Researcher: Our target is a dUTPase-like domain-containing protein, and the surface the binder covers takes in a short helix, neighbouring strands and their loops. The binder is a 63-residue minibinder.

The target sequence is MILGIDKVLELIKTKNLVEGLDQEHLNFEGCGIDIRIGELYEMVEDEGFLHIETRKTPNFKLIAEYDKEKPIKIKLKPGKVYSATTIEKINTPEDLFGWFIPRSTLYKCGIVVQGIRTDPGYKGKFSFIMINTSNKDFEIQMGARIANMVFHKVEGKANLYKGQWQGGRAFIPKEEKQVKQENFIQEK

The starting design is DEVERFFREKEQFFRDNGFDEGADNLRAIYEHAMGNPGLSRRKILTILQIVAAQLLIQMEIMQ

In silico complex, binder last:
Amino acid sequence: MILGIDKVLELIKTKNLVEGLDQEHLNFEGCGIDIRIGELYEMVEDEGFLHIETRKTPNFKLIAEYDKEKPIKIKLKPGKVYSATTIEKINTPEDLFGWFIPRSTLYKCGIVVQGIRTDPGYKGKFSFIMINTSNKDFEIQMGARIANMVFHKVEGKANLYKGQWQGGRAFIPKEEKQVKQENFIQEK
Amino acid sequence: DEVERFFREKEQFFRDNGFDEGADNLRAIYEHAMGNPGLSRRKILTILQIVAAQLLIQMEIMQ
């Protein structure tokens, strides 16, 4: 069951569901709340891997960061892949997961956005990728609203997120061991 | 061709299920990607498959 905006606002007040909202840029659409781009990274020449025990993403370089006093504009180049993070942090309770829906302006300009959900127990900013599929530059201003976040109630019990992305990591530049999540399904 | 067939099948699927915004999303990406000479047909197909999969999940969640 998708939470209506009245429930989302209640949880923001009572459970700090979403942190870092700005009154001037606050926007609600349907059942969700808009979130803004906070950091933008470009991939450097590097490779990633996913092995049974270990993983690594390509390395990335920070090329823009939101500054409330002077939000910079930056161009996404044709055919390039970017990693990004949100300004806002989500504190996902154990009985919710969240899903984001990119704003239509992005896909109308040929920008594909991928890879955002919250699992129960996840706390932090989100990282996501953007791909400029068009043959034109796309200008984005850091702090622009890029997605609407909706929340869905989990029926039954969920394993709480304890993964290594906690806190909002945008990439993993060095090989690290993967952590197996514990099964927290217990009767009480 | 394979790209156009995939696109038209998935666009129609979303419209048949009443998910017009998803169909519009897929169409916009298809048109932009097909107009980009820097993208191979194989890359365009992969992008469309990714977008369609995400739209399918969105359609299921939002119902």
């Amino acid at each position: 069951m998708i939470l209506g905006i009245d429930k989302v606002l209640e949880l923001i007040k009572t459970k700090n569901l979403v942190e870092g909202l700005d009154q001037e840029h606050l926007n609600f659409e349907g059942c969700g709340i808009d979130i803004r781009i906070g950091e933008l990274y470009e991939m450097v020449e590097d490779e990633g891997f996913l092995h049974i025990e270990t993983r690594k993403t390509p390395n990335f370089k920070l090329i823009a960061e939101y500054d409330k006093e002077k939000p910079i504009k930056i161009k996404l180049k044709p055919g390039k892949v970017y990693s990004a993070t949100t300004i806002e942090k989500i504190n996902t309770p154990e009985d919710l997961f969240g899903w984001f829906i990119p704003r239509s302006t992005l896909y109308k300009c040929g920008i594909v956005v991928q890879g955002i959900r919250t699992d129960p127990g996840y706390k932090g900013k989100f990282s996501f990728i953007m791909i400029n599929t068009s043959n034109k530059d796309f200008e984005i201003q850091m702090g622009a609203r890029i997605a609407n976040m909706v929340f869905h109630k989990v029926e039954g019990k969920a394993n709480l997120y304890k993964g290594q992305w906690q806190g909002g990591r945008a990439f993993i530049p060095k090989e690290e061991k993967q952590v197996k999540q514990e099964n927290f399904i217990q009767e009480k | 061709d394979e790209v156009e067939r995939f696109f038209r099948e998935k666009e129609q699927f979303f419209r048949d299920n009443g998910f017009d915004e998803g169909a519009d999303n897929l169409r916009a990406i298809y048109e932009h990607a097909m107009g980009n000479p820097g993208l191979s047909r194989r890359k365009i197909l992969t992008i469309l498959q990714i977008v369609a999969a995400q739209l399918l999940i969105q359609m299921e969640i939002m119902q």

How do they fit together?

Modeller: Every structure and binding effect here is computed, and none is measured. The binder's second helix lies along target Y107 to V112, and the following loop meets target T133 to N135. Its third helix crosses the target's strands at V112 to Q114, W99 and I101. Each round is compared with the incumbent, the best design so far.

Researcher: What does A33L, in the second helix, do?

Modeller: It is strongly disfavored by the calculation. Alanine only grazes target T133, whereas leucine rests against it. Binder A28 loses target Y107, binder N36 loses packing against T133 and S134, and binder E21 and N25 hydrogen-bond to target S104. The extra bulk may push the helix into a different seating.

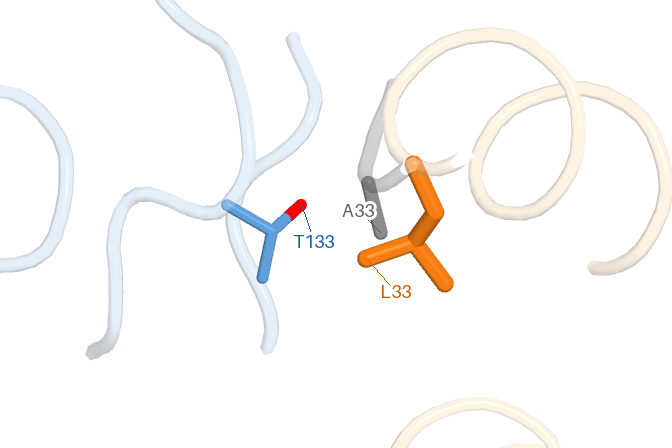
Binder A33L beside target T133, with the old side chain gray, the new one orange and target residues blue. Only one of the repeated predictions is pictured each time, with dashes for its possible hydrogen bonds; the text follows the consensus of the predictions, so the two can differ.

Researcher: And N25D, in the same helix, with E60L in the third?

Modeller: The pair is predicted to bind more weakly. Binder N25 lies against target Y107; aspartate keeps that contact and adds a hydrogen bond to S104 and a salt bridge to K108. However, binder A28 moves from Y107 to K108. Position 60 has no lasting contact either way. The new polar bonds may not repay the cost of stripping water from a charge, though neither substitution is isolated.

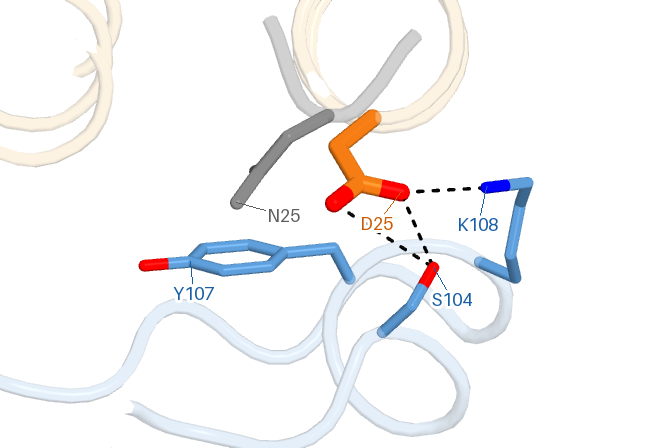
Binder N25D with target S104, Y107 and K108.

Researcher: What about Q58T, in the third helix?

Modeller: Computed binding goes up, and this becomes the incumbent. Threonine keeps glutamine's contact with target I101 and adds a hydrogen bond to W99. A short, less flexible side chain plausibly offers its hydroxyl at little cost, outweighing the loss of binder H32's bond to target G110 and binder N36's packing against T133.

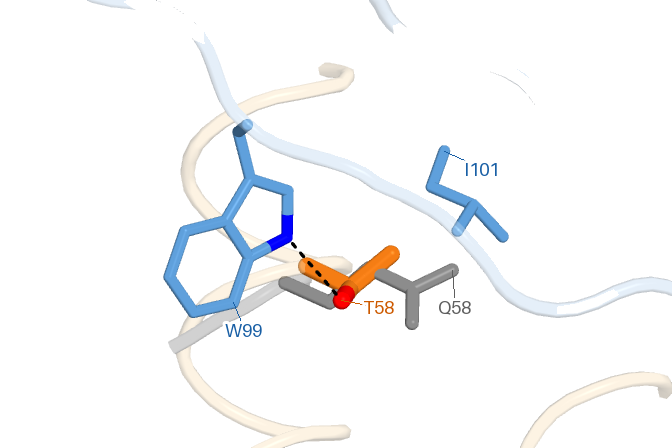
Binder Q58T with target W99 and I101.

Researcher: How do D24Y and A33M, both in the second helix, fare?

Modeller: They underperform in silico by a wide margin. Binder D24 brushes target Y107, while tyrosine finds no steady partner. Methionine presses against target T133, and the earlier shift returns: binder A28 leaves Y107 as E21 and N25 bond to target S104. That resemblance suggests crowding at 33, although the tyrosine may contribute.

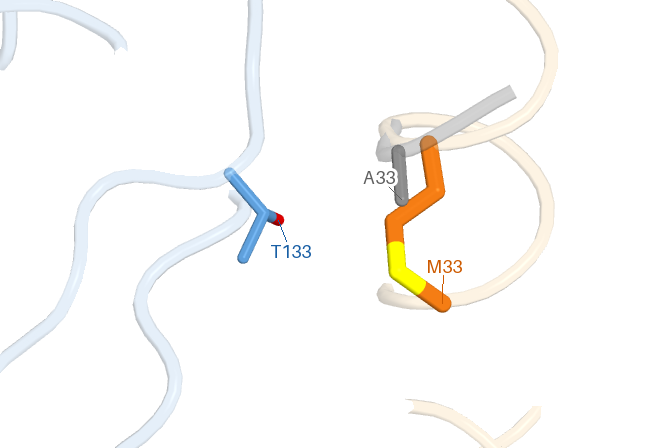
Binder A33M beside target T133.

Researcher: What happens with L39P, in the loop after that helix?

Modeller: It is expected to reduce affinity sharply. Leucine covers target T133, and proline gives up that contact. Farther away, binder T58 loses its bond to target W99, I61 loses target F97, and A28 loses target Y107. Proline's constrained backbone may reshape the loop and so misplace both helices.

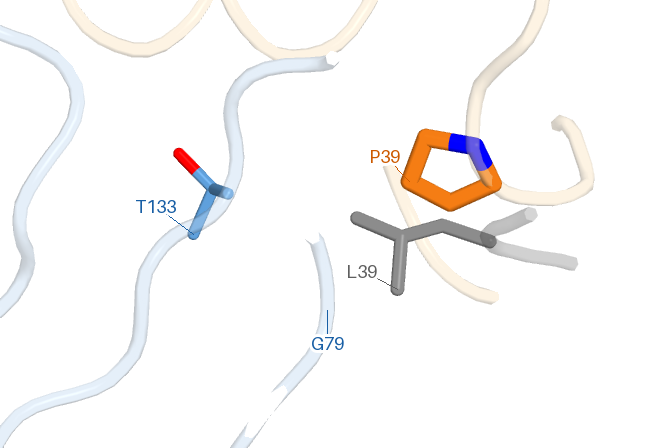
Binder L39P with target G79 and T133.

Researcher: And A33L again, now with T58 present?

Modeller: Computed binding falls steeply. Leucine again turns a glancing contact with target T133 into a close one, while binder A28 loses target Y107 and binder N36 loses packing against S134 and N135. The same result on both backgrounds supports the idea that space here is limited.

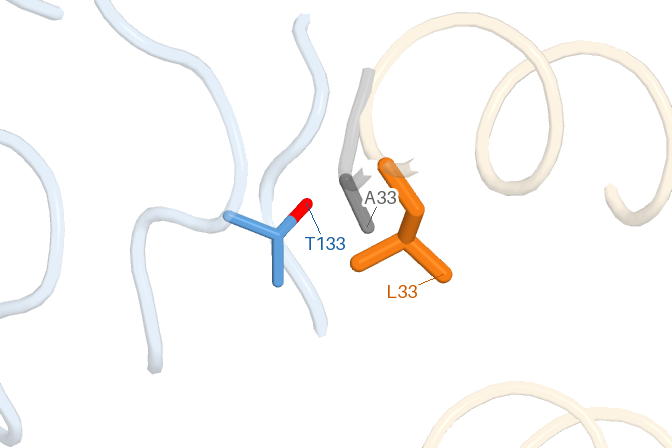
Binder A33L next to target T133.

Researcher: What about P37G in the loop, together with T58Q?

Modeller: That variant is predicted to bind much more weakly. Glutamine still reaches target I101 but lacks threonine's bond to W99, and binder I61 trades target F97 for H152. Glycine loses proline's faint contact with target N135 and probably loosens the loop. The reversal at 58 fits the earlier result, but the two effects cannot be separated.

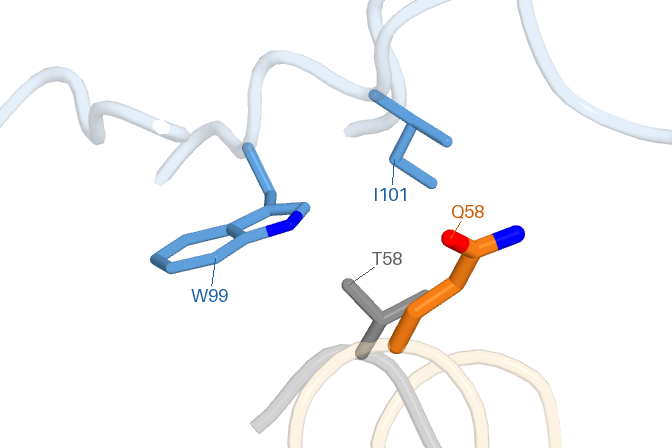
Binder T58Q with target W99 and I101.

Researcher: How does I61Y, near the end of the third helix, compare?

Modeller: The calculation heavily disfavors it. Isoleucine nestles against target F97 and W99. Tyrosine keeps F97 and reaches H152 but lets go of W99, and binder M62 loses target I2. This aromatic patch seems to suit a compact, branched aliphatic side chain better than a long, rigid ring.

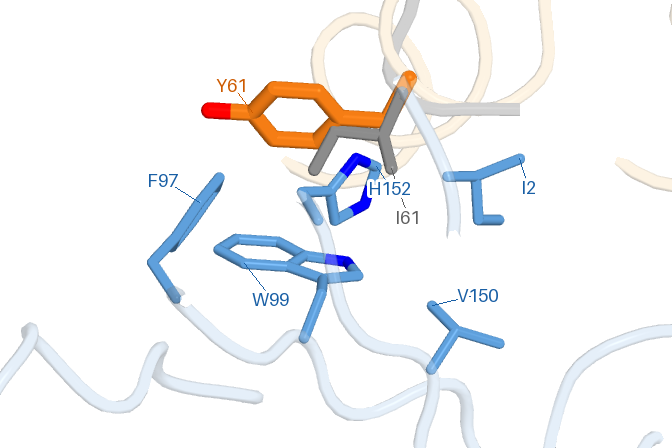
Binder I61Y among target I2, F97, W99, V150 and H152.

Researcher: And A28R in the second helix with L39H in the loop?

Modeller: They underperform badly in silico, and the variant has no reliable placement on the target. In the incumbent, A28 meets target Y107 and L39 meets T133. Arginine would bring bulk and positive charge near target K108, and histidine would make a hydrophobic contact more polar, but either explanation is conjecture.

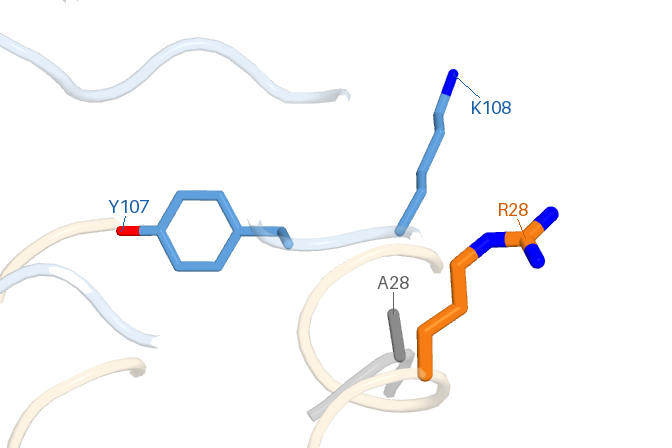
Binder A28R with target Y107 and K108.

Researcher: What does A33S do?

Modeller: Computed binding is essentially unchanged, so the incumbent keeps alanine. Serine, like alanine, only skims target T133. Its tolerance, set beside the leucine results, suggests that small size matters more here than hydrophobicity.

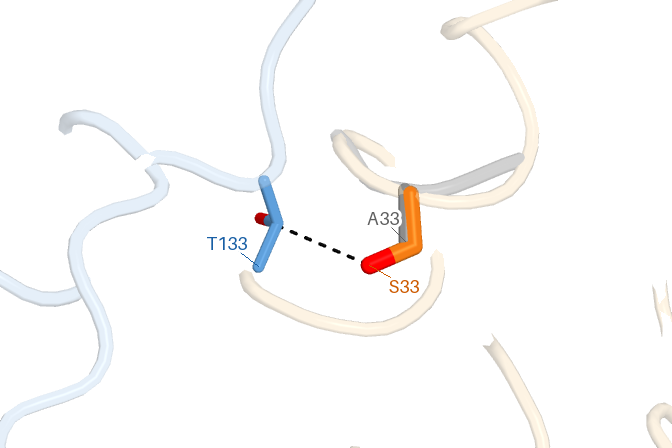
Binder A33S beside target T133.

Researcher: What about I29V, in the middle of the second helix?

Modeller: It is expected to reduce affinity greatly. Isoleucine spans target Y107, G110 and V112; valine, one carbon shorter, no longer reaches G110. Binder A28 also loses Y107, and binder T58 loses both W99 and I101. Glycine has no side chain, so isoleucine probably fills the space above it and helps seat the whole binder.

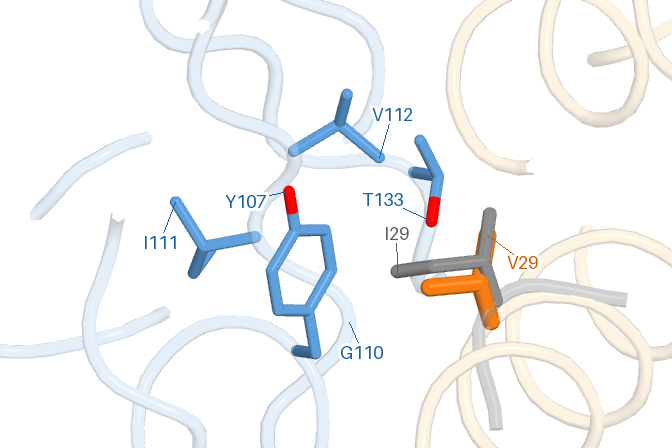
Binder I29V with target Y107, G110, I111, V112 and T133.

Researcher: How do D24A and H32Y, both in that helix, fare?

Modeller: They outperform the incumbent in silico, and both are carried forward with T58. Tyrosine preserves histidine's hydrogen bond to the target K108 backbone and its contacts with C109, G110 and S134, while also leaning on K108. Alanine at 24, like aspartate, scarcely meets target Y107. Binder E21 now bonds to and lies against Y107, and binder I47 reaches target I131. The larger ring may cover this surface better, and alanine may steady the helix, so the credit belongs to the pair.

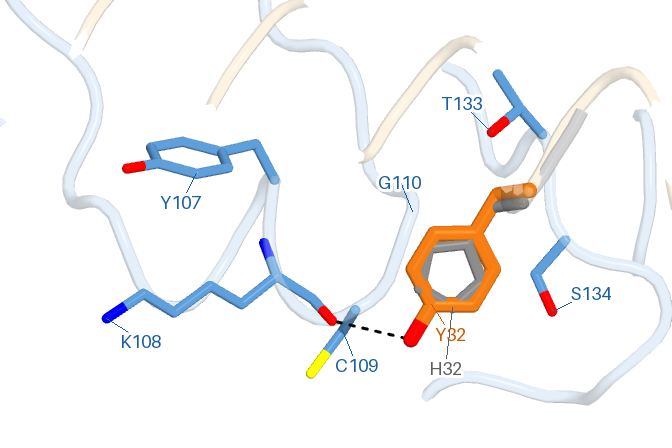
Binder H32Y with target Y107, K108, C109, G110, T133 and S134.

Researcher: And A28M in the second helix with I61V in the third?

Modeller: Computed binding drops a long way, and the docking becomes too uncertain to read new contacts. Methionine might crowd target Y107, where alanine fits closely, while valine might fall short of isoleucine's reach across target F97 and W99. Either or both could be responsible.

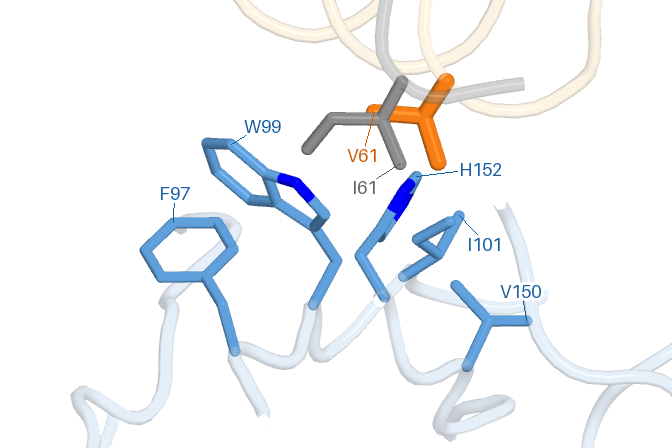
Binder I61V with target F97, W99, I101, V150 and H152.

Researcher: What about the third-helix neighbours I50H and V51I?

Modeller: The calculation disfavors them. Histidine keeps isoleucine's contact with target Q114 and adds a hydrogen bond to it. Position 51 stays against target V112, but binder I47 loses target I131. Added bulk or polarity may lift the helix a little, though these contacts do not clearly explain the decline.

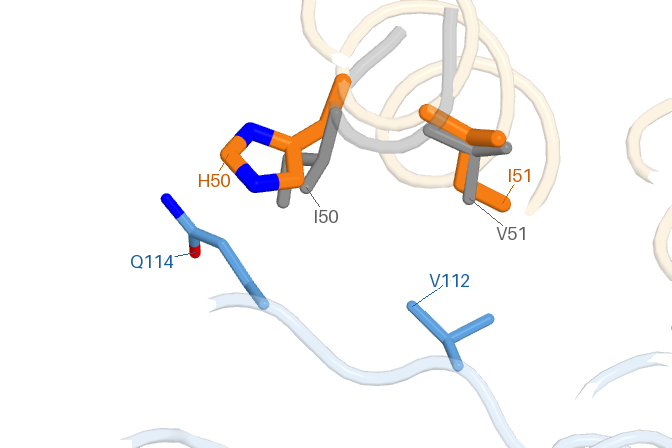
Binder I50H and V51I with target V112 and Q114.

Researcher: What happens with Y32N in the second helix and V51Y in the third?

Modeller: The design is predicted to bind far more weakly, with no trustworthy binding arrangement. Asparagine removes the ring that covers target K108 to G110 and S134. Tyrosine at 51 puts a large ring where valine meets target V112. A gap at one site and crowding at the other are plausible, but neither is established.

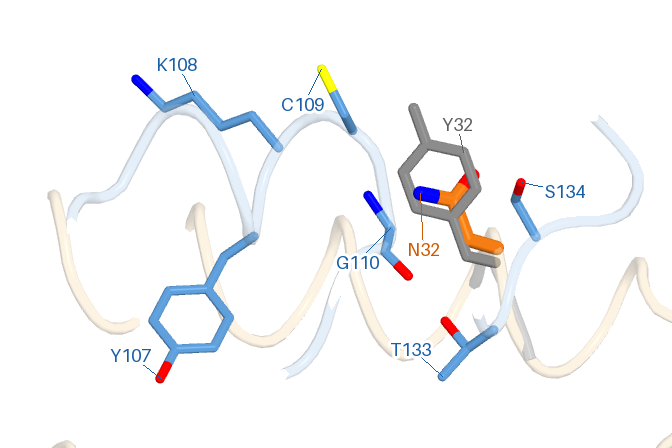
Binder Y32N with target Y107, K108, C109, G110, T133 and S134.

Researcher: And E21S, near the start of the second helix?

Modeller: It is expected to reduce affinity. Glutamate hydrogen-bonds to target Y107 and lies along it, whereas serine hardly reaches it. Binder I47 also loses target I131. Serine can form hydrogen bonds too, so the likely shortfall is length.

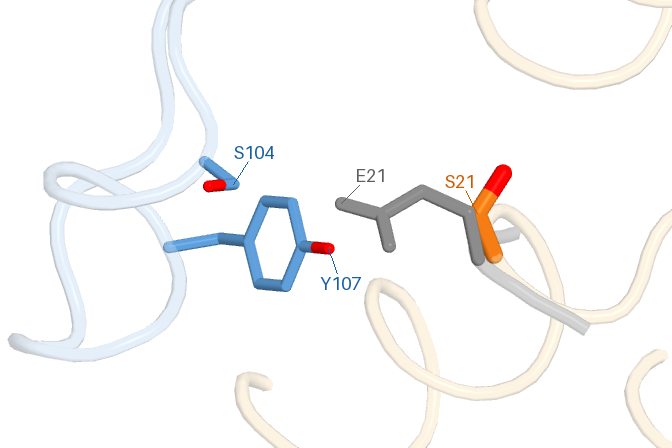
Binder E21S with target S104 and Y107.

Researcher: How about A33E in the second helix with I61R in the third?

Modeller: They are strongly disfavored by the calculation, which cannot place this variant with confidence. Glutamate brings size and charge to where alanine just brushes target T133. Arginine replaces the hydrophobic contact with target F97 and W99 with a long, charged side chain. Both fit earlier concerns, but their shares are unknown.

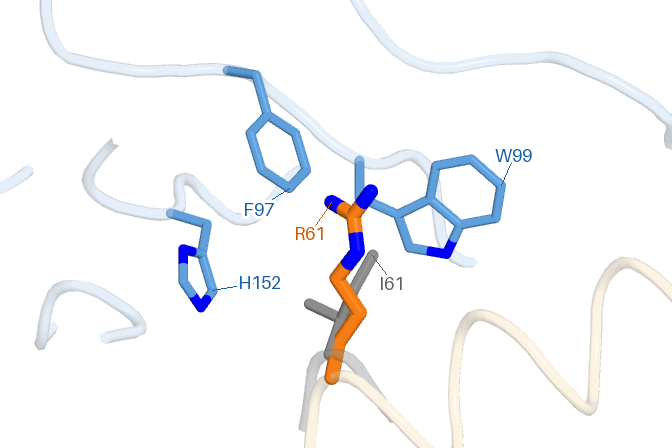
Binder I61R, with the variant laid onto the earlier design's pose, beside target F97, W99 and H152.

Researcher: Which design is best overall?

Modeller: The one carrying D24A, H32Y and Q58T. It is predicted to bind far more tightly than the start, and its modelled interface is confident.

Its sequence is DEVERFFREKEQFFRDNGFDEGAANLRAIYEYAMGNPGLSRRKILTILQIVAAQLLITMEIMQ

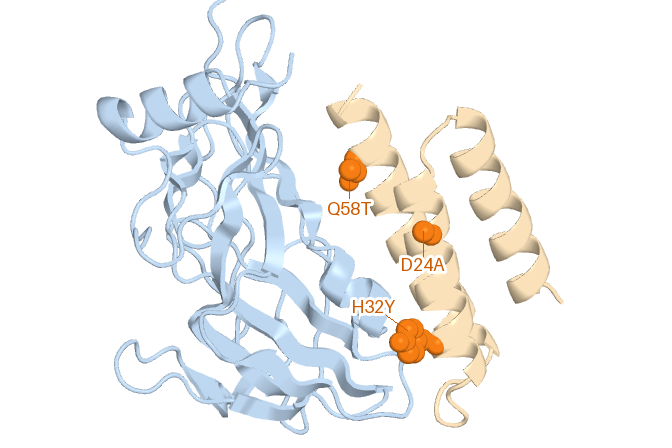
The whole final complex, with the target pale blue, the binder pale orange and side chains that differ from the start as orange spheres.

Researcher: So what does this target want from a binder?

Modeller: Around target Y107 to V112, the predictions favor a long polar side chain at binder position 21 and a full-length isoleucine at 29. They also favor tyrosine at 32 together with alanine at 24. Alanine at 28 stays against Y107 in every incumbent, although its replacements come only in paired substitutions.

Near target T133, they favor alanine or serine at binder position 33 and leucine at 39, with N36 bonding to the target backbone. Along the strands, the best design holds target V112 and Q114 with binder I50 and V51, while Q54 bonds to the backbone of V113 and G115. At the patch formed by target F97, W99 and I101, the predictions favor threonine's hydroxyl at 58 and isoleucine at 61, flanked by the hydrophobic I57 and M62.

They argue against bulk at 33, proline at 39, tyrosine at 61 and shortening 21 or 29. An added hydrogen bond or salt bridge is no guarantee of better computed binding, particularly when the second helix shifts toward target S104 and binder A28 leaves Y107.